# Designing a nanobody against acyl carrier protein

The target is acyl carrier protein from Pseudomonadota: MSDTPIRDTVLRALGEAVPDADVGHLDPDRRLRDQLDYFDSIDFLNFVEGLHKAFNLDIPERDYPQLATLAGCIDYLQTRLAAR

The starting binder is this nanobody, numbered sequentially along its chain: QVQLQESGGGLVQPGGSLRLSCAASGSISGIHLMGWYRQAPGKQREPVAISFLERPNKYAEPVKGRFTISRDNAQNKVYLQMNSLKPEDTAVYYCWLFDLDTLEESWGQGTQVTVSS

Every structure and outcome described here is a model's prediction, not an experimental measurement.

1. In the binder's CDR3 loop, Phe98 rests on target Tyr64 and Pro65, Asp101 touches target Asp40 and hydrogen-bonds to Arg33 and Ser41, and Thr102 grazes target Arg31 and Arg33. Are Phe98 to Arg, Asp101 to Ser and Thr102 to Lys together likely to strengthen binding? No, they are predicted to weaken it greatly, and the starting design stays. The variant has no reliable bound position. Losing an aromatic ring and adding positive charge near the target's arginines could both contribute.

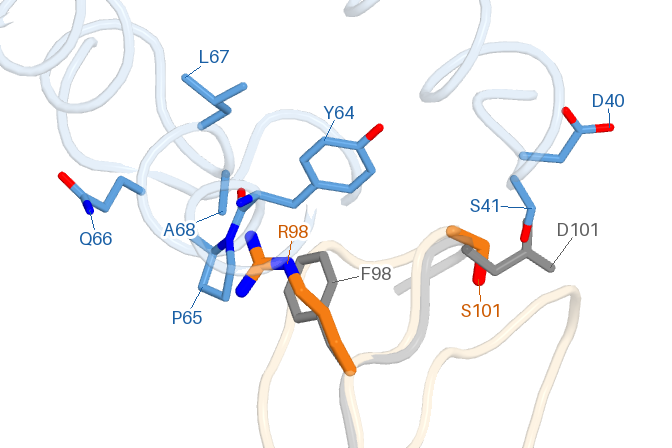
Binder Asp101 to Ser and Phe98 to Arg are overlaid on the earlier pose, with old side chains gray, new ones orange, and target residues including Asp40, Ser41, Tyr64 and Pro65 blue. Throughout, dashed lines are the polar contacts of just the one model drawn; the text counts only contacts that most of the models share.

2. Binder Leu100 sits against target Ser41, Phe44, Leu45 and Tyr64. Does Leu100 to Val leave affinity intact? No, predicted affinity drops sharply, and no convincing complex forms. Valine is also hydrophobic, but it is shorter and branches next to the backbone, so it probably cannot reach far enough into this largely nonpolar patch.

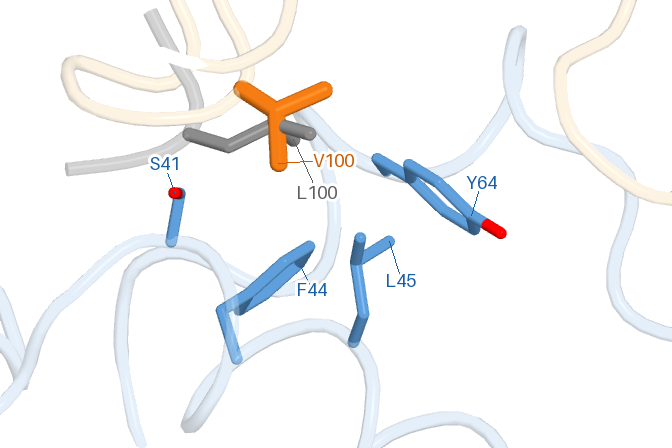
Binder Leu100 to Val is shown with target Ser41, Phe44, Leu45 and Tyr64.

3. Leu33, in the binder's CDR1, touches target Glu61 and Tyr64. What happens to affinity when Leu33 to Gly is introduced? Predicted affinity rises, and this becomes the best design so far. The glycine makes no lasting contact, but binder Pro47 now meets target Arg62, and binder Phe52 reaches target Tyr64 as binder Leu100 leaves it. Removing the side chain may give its neighbors room to settle against the target.

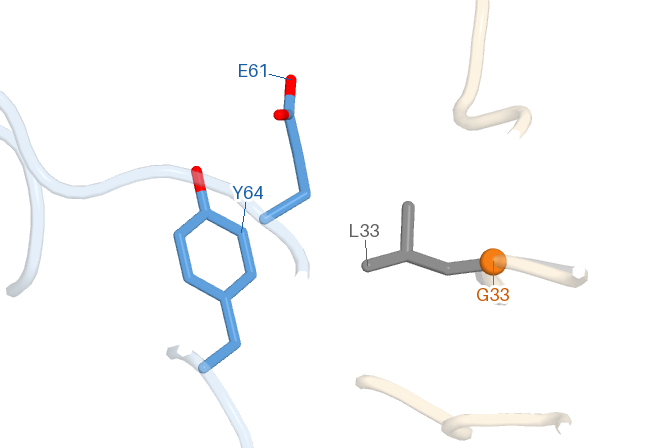
Binder Leu33 to Gly is shown with target Glu61 and Tyr64.

4. Binder Trp96, in CDR3, lies against target Pro65, while binder Leu100 covers target Ser41, Phe44 and Leu45. Do Trp96 to His and Leu100 to Val compromise binding relative to the best design so far? Yes, the prediction is that they compromise it severely. No dependable binding mode emerges. The valine was already damaging alone, so this variant says little about the smaller ring at position 96.

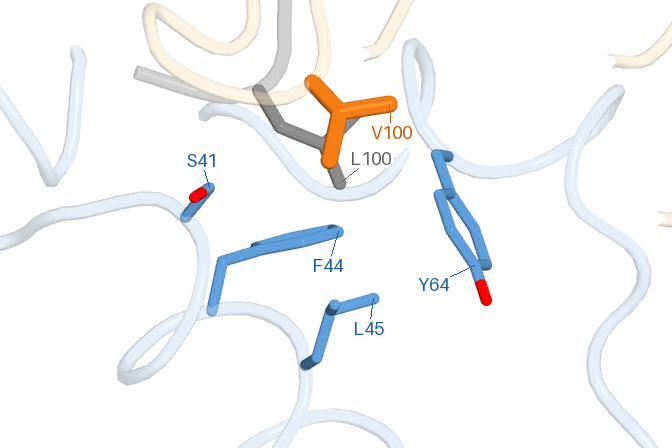
Binder Leu100 to Val appears beside target Ser41, Phe44, Leu45 and Tyr64.

5. In the binder, Ile50 of CDR2 touches target Arg62, Trp96 touches target Pro65, and Asp101 hydrogen-bonds to target Arg33 and Ser41. Would you call Ile50 to Leu, Trp96 to Tyr and Asp101 to Gly a gain or a loss? Seemingly a large loss in predicted binding. The binder cannot be placed with confidence. Glycine may loosen CDR3, and the other substitutions reshape packing surfaces, but their effects cannot be separated.

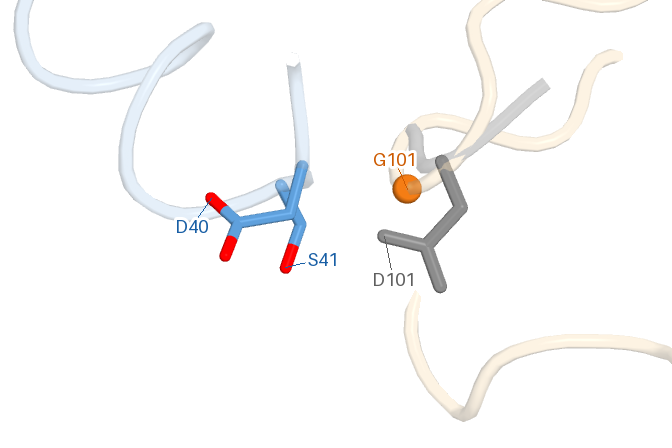
Binder Asp101 to Gly is shown with target Asp40 and Ser41.

6. Binder Gly30 has no stable contact, binder Asp101 bonds to target Arg33 and Ser41, and binder Leu103 nestles among target Arg33, Phe39, Phe44 and Ala68. Which direction does affinity move with Gly30 to Thr, Asp101 to Thr and Leu103 to Phe? Steeply downward, according to the prediction. There is no trustworthy pose to explain why. The branched threonines might strain their loops, or the rigid phenyl ring might fit poorly where leucine sat.

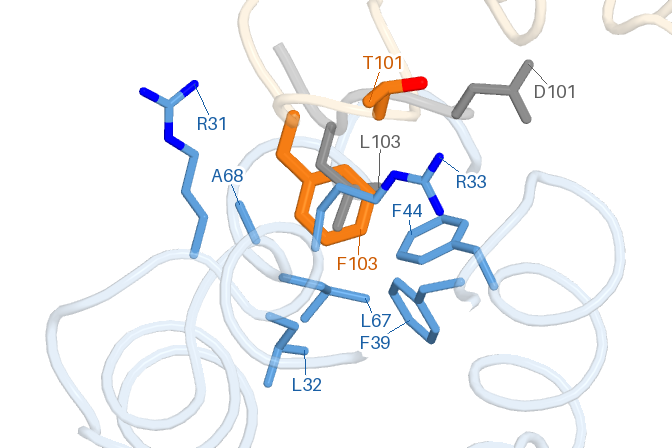
Binder Leu103 to Phe and Asp101 to Thr are shown with target residues including Arg33, Phe39, Phe44 and Ala68.

7. In the binder's CDR2, Ile50 leans on target Arg62, while Leu53 has no regular partner. Are Ile50 to Phe and Leu53 to His likely to strengthen binding? Yes, likely: predicted binding improves, and both are carried forward. Phe50 keeps the contact with target Arg62, His53 stays out of the interface, and binder Leu100 regains target Tyr64. A flat aromatic ring may suit arginine better than isoleucine does, although an indirect contribution from the histidine cannot be excluded.

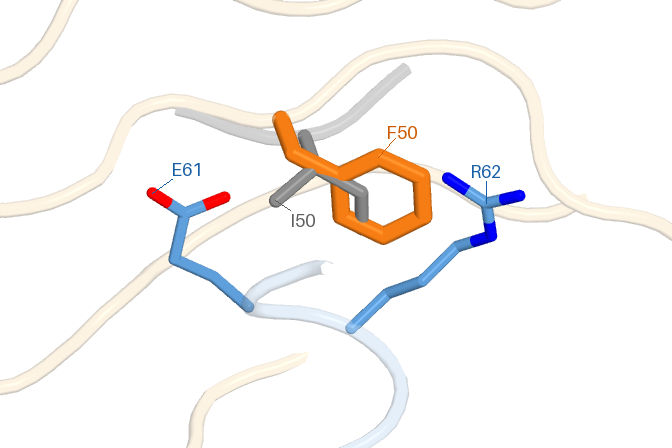
Binder Ile50 to Phe is shown with target Glu61 and Arg62.

8. Three binder residues now share target Tyr64: Phe52 also touches target Leu45 and Glu61, Phe98 touches target Pro65, and Leu100 touches target Ser41, Phe44 and Leu45. Do Phe52 to Tyr, Phe98 to Leu and Leu100 to Trp leave affinity intact? No, computed affinity drops a long way. The variant finds no clear seat on the target. All three side chains remain largely hydrophobic, which suggests that shape matters in this cluster too.

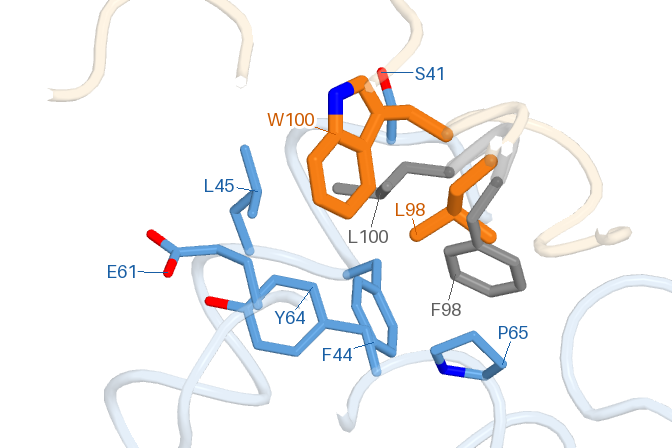
Binder Leu100 to Trp and Phe98 to Leu are shown with target residues including Phe44, Leu45, Tyr64 and Pro65.

9. Binder Gly30 still lacks a partner, binder Leu100 covers target Ser41, Phe44, Leu45 and Tyr64, and binder Asp101 bonds through its backbone to target Arg33 and Ser41. What happens to affinity with Gly30 to Asp, Leu100 to Tyr and Asp101 to Ser? Predicted affinity holds about steady, and the substitutions are not kept. Asp30 makes no lasting contact, Tyr100 covers the same four target residues, and Ser101 touches target Asp40 while keeping the backbone bond to Ser41. Elsewhere, binder Phe52 and Arg55 let go of target Tyr64, while Phe52 gains target Arg62 and binder Phe98 gains target Phe44. Tyrosine apparently supplies the reach that valine lacked, and aspartate at 101 is dispensable in this combination.

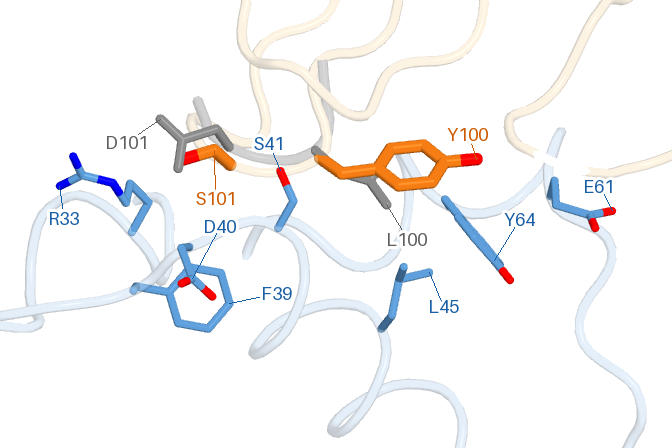
Binder Leu100 to Tyr and Asp101 to Ser are shown with target residues including Asp40, Ser41, Leu45 and Tyr64.

10. Binder Phe52 lies across target Leu45, Glu61 and Tyr64. Does Phe52 to Lys compromise binding relative to the best design so far? Yes, modelled binding suffers badly, with no credible docked arrangement. Lysine could in principle pair with target Glu61, but binder Arg55 and Lys58 already offer that residue positive charge. The ring's broad nonpolar surface is probably worth more here than another charge.

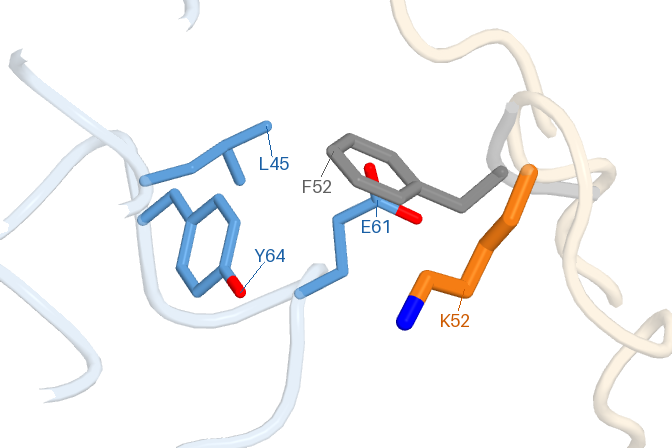
Binder Phe52 to Lys is shown with target Leu45, Glu61 and Tyr64.

11. In the binder, Gly33 makes no persistent contact, Phe98 rests on target Tyr64 and Pro65, and the Asp101 backbone bonds to target Arg33 and Ser41. In your view, are Gly33 to Leu, Phe98 to Leu and Asp101 to Arg a gain or a loss? Seemingly a heavy loss for predicted binding, with the binder's position left uncertain. The variant undoes a helpful substitution, removes a ring and puts a positive charge near target Arg33, any of which might hurt.

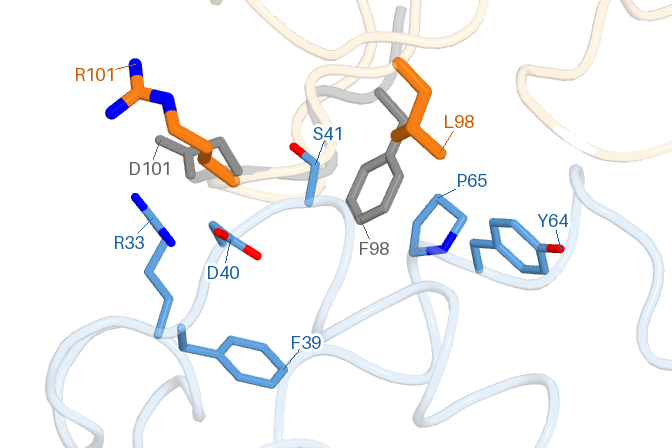
Binder Asp101 to Arg and Phe98 to Leu are shown with target residues including Arg33, Ser41, Tyr64 and Pro65.

12. Binder Phe98 contacts target Tyr64 and Pro65, binder Leu100 covers the patch around target Phe44 and Leu45, and binder Glu105 touches target Pro65. Which direction does affinity move with Phe98 to Met, Leu100 to Trp and Glu105 to Met? Far downward in the prediction. The binder adopts a different pose: Met98 takes over target Ser41, Phe44 and Leu45, Trp100 shifts toward target Arg33, Phe39 and Asp40, and Met105 meets target Leu45, Glu61 and Tyr64. Tryptophan may be too bulky for leucine's place, though no single substitution can be blamed.

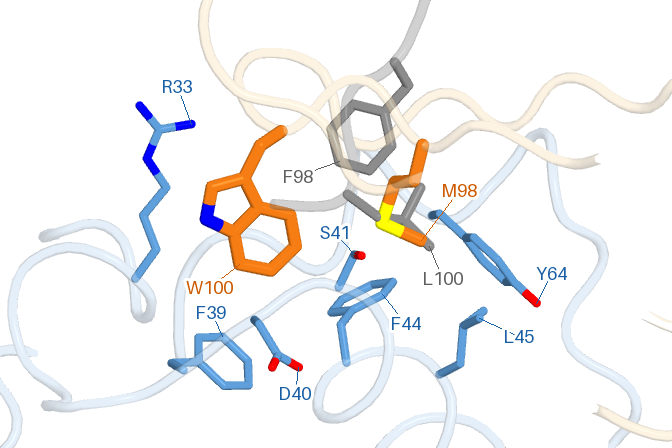
Binder Leu100 to Trp and Phe98 to Met are shown with target residues including Arg33, Phe39, Phe44 and Leu45.

13. Binder Ile31, in CDR1, touches target Ser41, and binder Trp96 lies against target Arg62 and Pro65. Are Ile31 to Ser and Trp96 to Glu likely to strengthen binding? No, they are expected to weaken it greatly. No well-defined complex results. Both substitutions remove nonpolar bulk, and any attraction between the glutamate and target Arg62 seems unable to compensate.

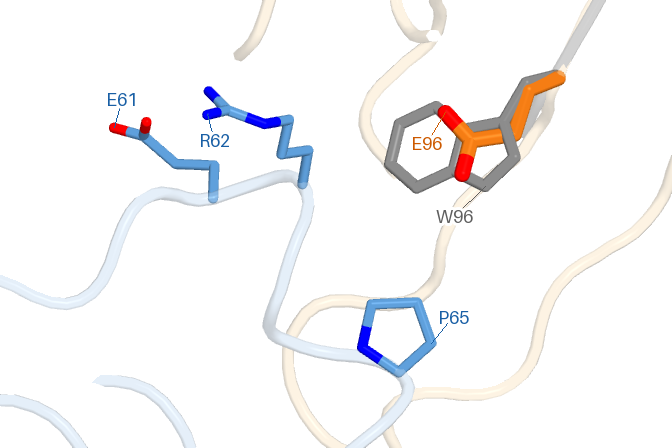
Binder Trp96 to Glu is overlaid on the earlier pose beside target Glu61, Arg62 and Pro65.

14. Binder Phe52 and Leu100 both touch target Leu45 and Tyr64, with the former also on target Glu61 and the latter on target Ser41 and Phe44. Do Phe52 to Tyr and Leu100 to Thr leave affinity intact? No, predicted affinity falls steeply, and the pose is unresolved. Threonine has valine's short, branched shape and is more polar, so it plausibly fails for a similar reason. The tyrosine's own effect remains unknown.

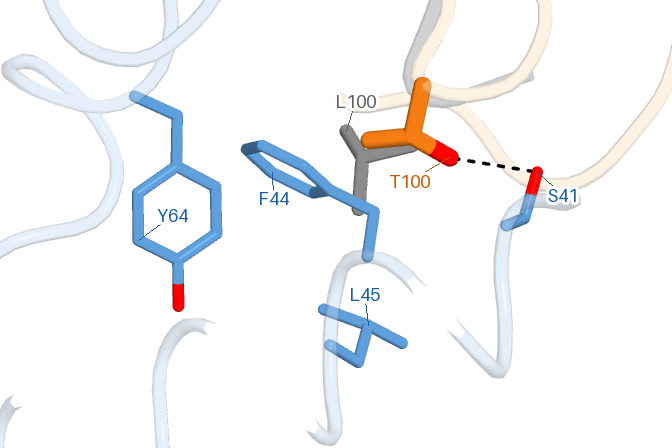
Binder Leu100 to Thr is shown with target Ser41, Phe44, Leu45 and Tyr64.

15. In the binder, Phe50 leans on target Arg62, Thr102 brushes target Arg31 and Arg33, and Leu103 contacts target Arg31, Arg33, Phe44 and Ala68. What happens to affinity with Phe50 to Tyr, Thr102 to Gln and Leu103 to Tyr? Predicted affinity rises, giving a new best design so far. Tyr50 keeps target Arg62 and hydrogen-bonds to the side chain and backbone of target Glu61, while Gln102 remains peripheral. Tyr103 sits among target Arg33, Phe44, Pro65 and Ala68 and bonds to the target backbone at Tyr64, Leu67 and Ala68. Binder Leu100 gains backbone bonds to target Arg33 and Ser41 but leaves Tyr64, and binder Trp96 and Glu104 lose target Pro65 and Arg31, respectively. The tyrosines probably help by combining packing with hydrogen bonding, though neither is tested alone.

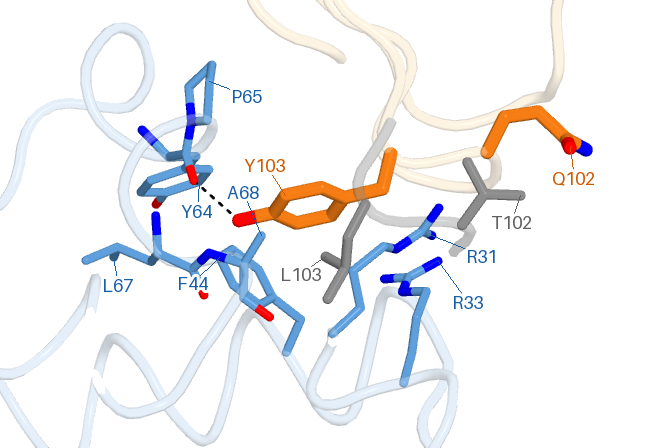
Binder Leu103 to Tyr and Thr102 to Gln are shown with target residues including Arg31, Arg33, Tyr64, Leu67 and Ala68.

16. Binder Ile31 now only skims target Ser41 and Ile42. Does Ile31 to Ala compromise binding relative to the best design so far? Yes, it is predicted to compromise it greatly. The binder moves to another pose, where the Ala31 backbone hydrogen-bonds to target Ser41. The light contacts of isoleucine do not explain so large a loss; perhaps its bulk supports the binding loops.

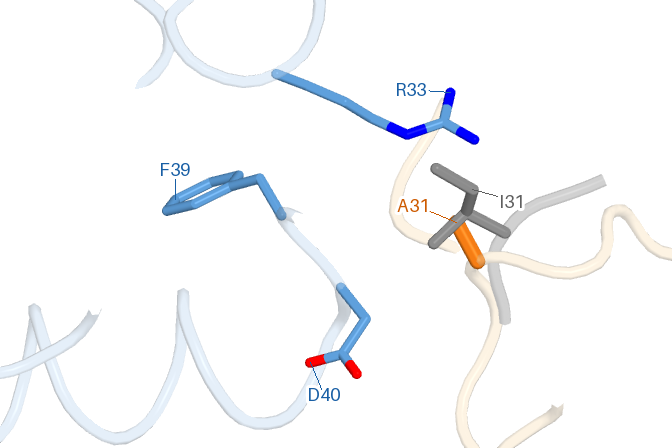
Binder Ile31 to Ala is shown with target Arg33, Phe39 and Asp40, with the earlier binder overlaid on the variant's pose.

17. Binder Tyr50 engages target Glu61 and Arg62, binder Phe52 rests on target Glu61 and Tyr64, and binder Asp101 bonds to target Arg33 and Ser41. Would you judge Tyr50 to Ile, Phe52 to Gly and Asp101 to Met a gain or a loss? Seemingly a large loss in computed binding, with no reliable placement on the target. Stripping two rings from CDR2 probably removes much of its hold around target Glu61, and the methionine may add to the cost.

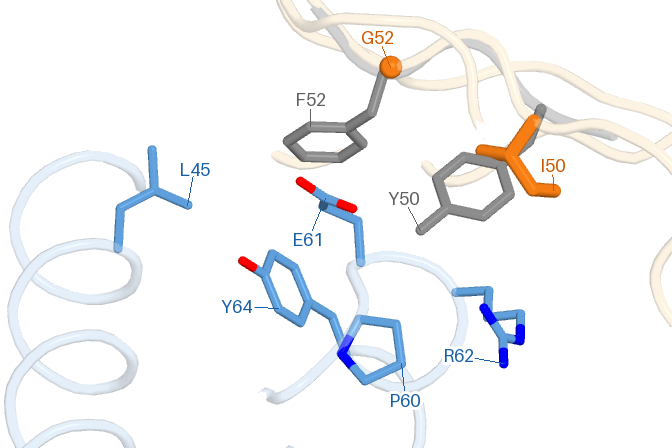
Binder Tyr50 to Ile and Phe52 to Gly are overlaid on the earlier pose near target residues including Glu61, Arg62 and Tyr64.

The best design overall is variant 15, which is predicted to bind far better than the starting nanobody and has a confidently modelled interface. It carries Leu33 to Gly, Ile50 to Tyr (by way of Phe), Leu53 to His, Thr102 to Gln and Leu103 to Tyr.

Its sequence is: QVQLQESGGGLVQPGGSLRLSCAASGSISGIHGMGWYRQAPGKQREPVAYSFHERPNKYAEPVKGRFTISRDNAQNKVYLQMNSLKPEDTAVYYCWLFDLDQYEESWGQGTQVTVSS

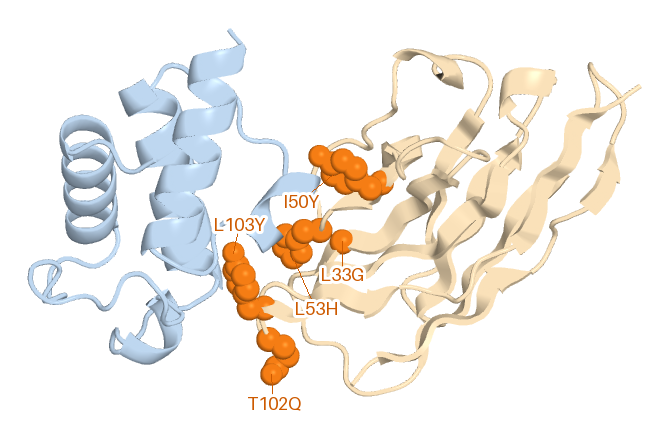
The whole final complex shows the target in pale blue and the binder in pale orange, with side chains that differ from the start as orange spheres.

The predictions favor a binder that covers the target's nonpolar surface with CDR3 and surrounds target Glu61 with CDR2. Binder position 100 needs enough hydrophobic reach to meet target Phe44 and Leu45: leucine serves, and tyrosine is tolerated in one combination. The binder backbone at 100 and 101 bonds to target Arg33 and Ser41, with aspartate at 101 or, in that same combination, serine. Aromatic binder residues carry much of the rest, with Phe52 on target Glu61 and Tyr64, Trp96 on target Arg62, and Phe98 on target Tyr64 and Pro65. Tyrosines at binder positions 50 and 103, favored together, add hydrogen bonds to the target backbone, while binder Arg55 and Lys58 form salt bridges with target Glu61. In CDR1, glycine is preferred to leucine at 33, and isoleucine is worth keeping at 31.

The predictions argue most directly against valine at binder position 100, lysine at 52 and alanine at 31, each very costly alone. Threonine or tryptophan at 100, and the replacements tried for Trp96 and Phe98, also look best avoided, although that evidence comes only from variants with several substitutions.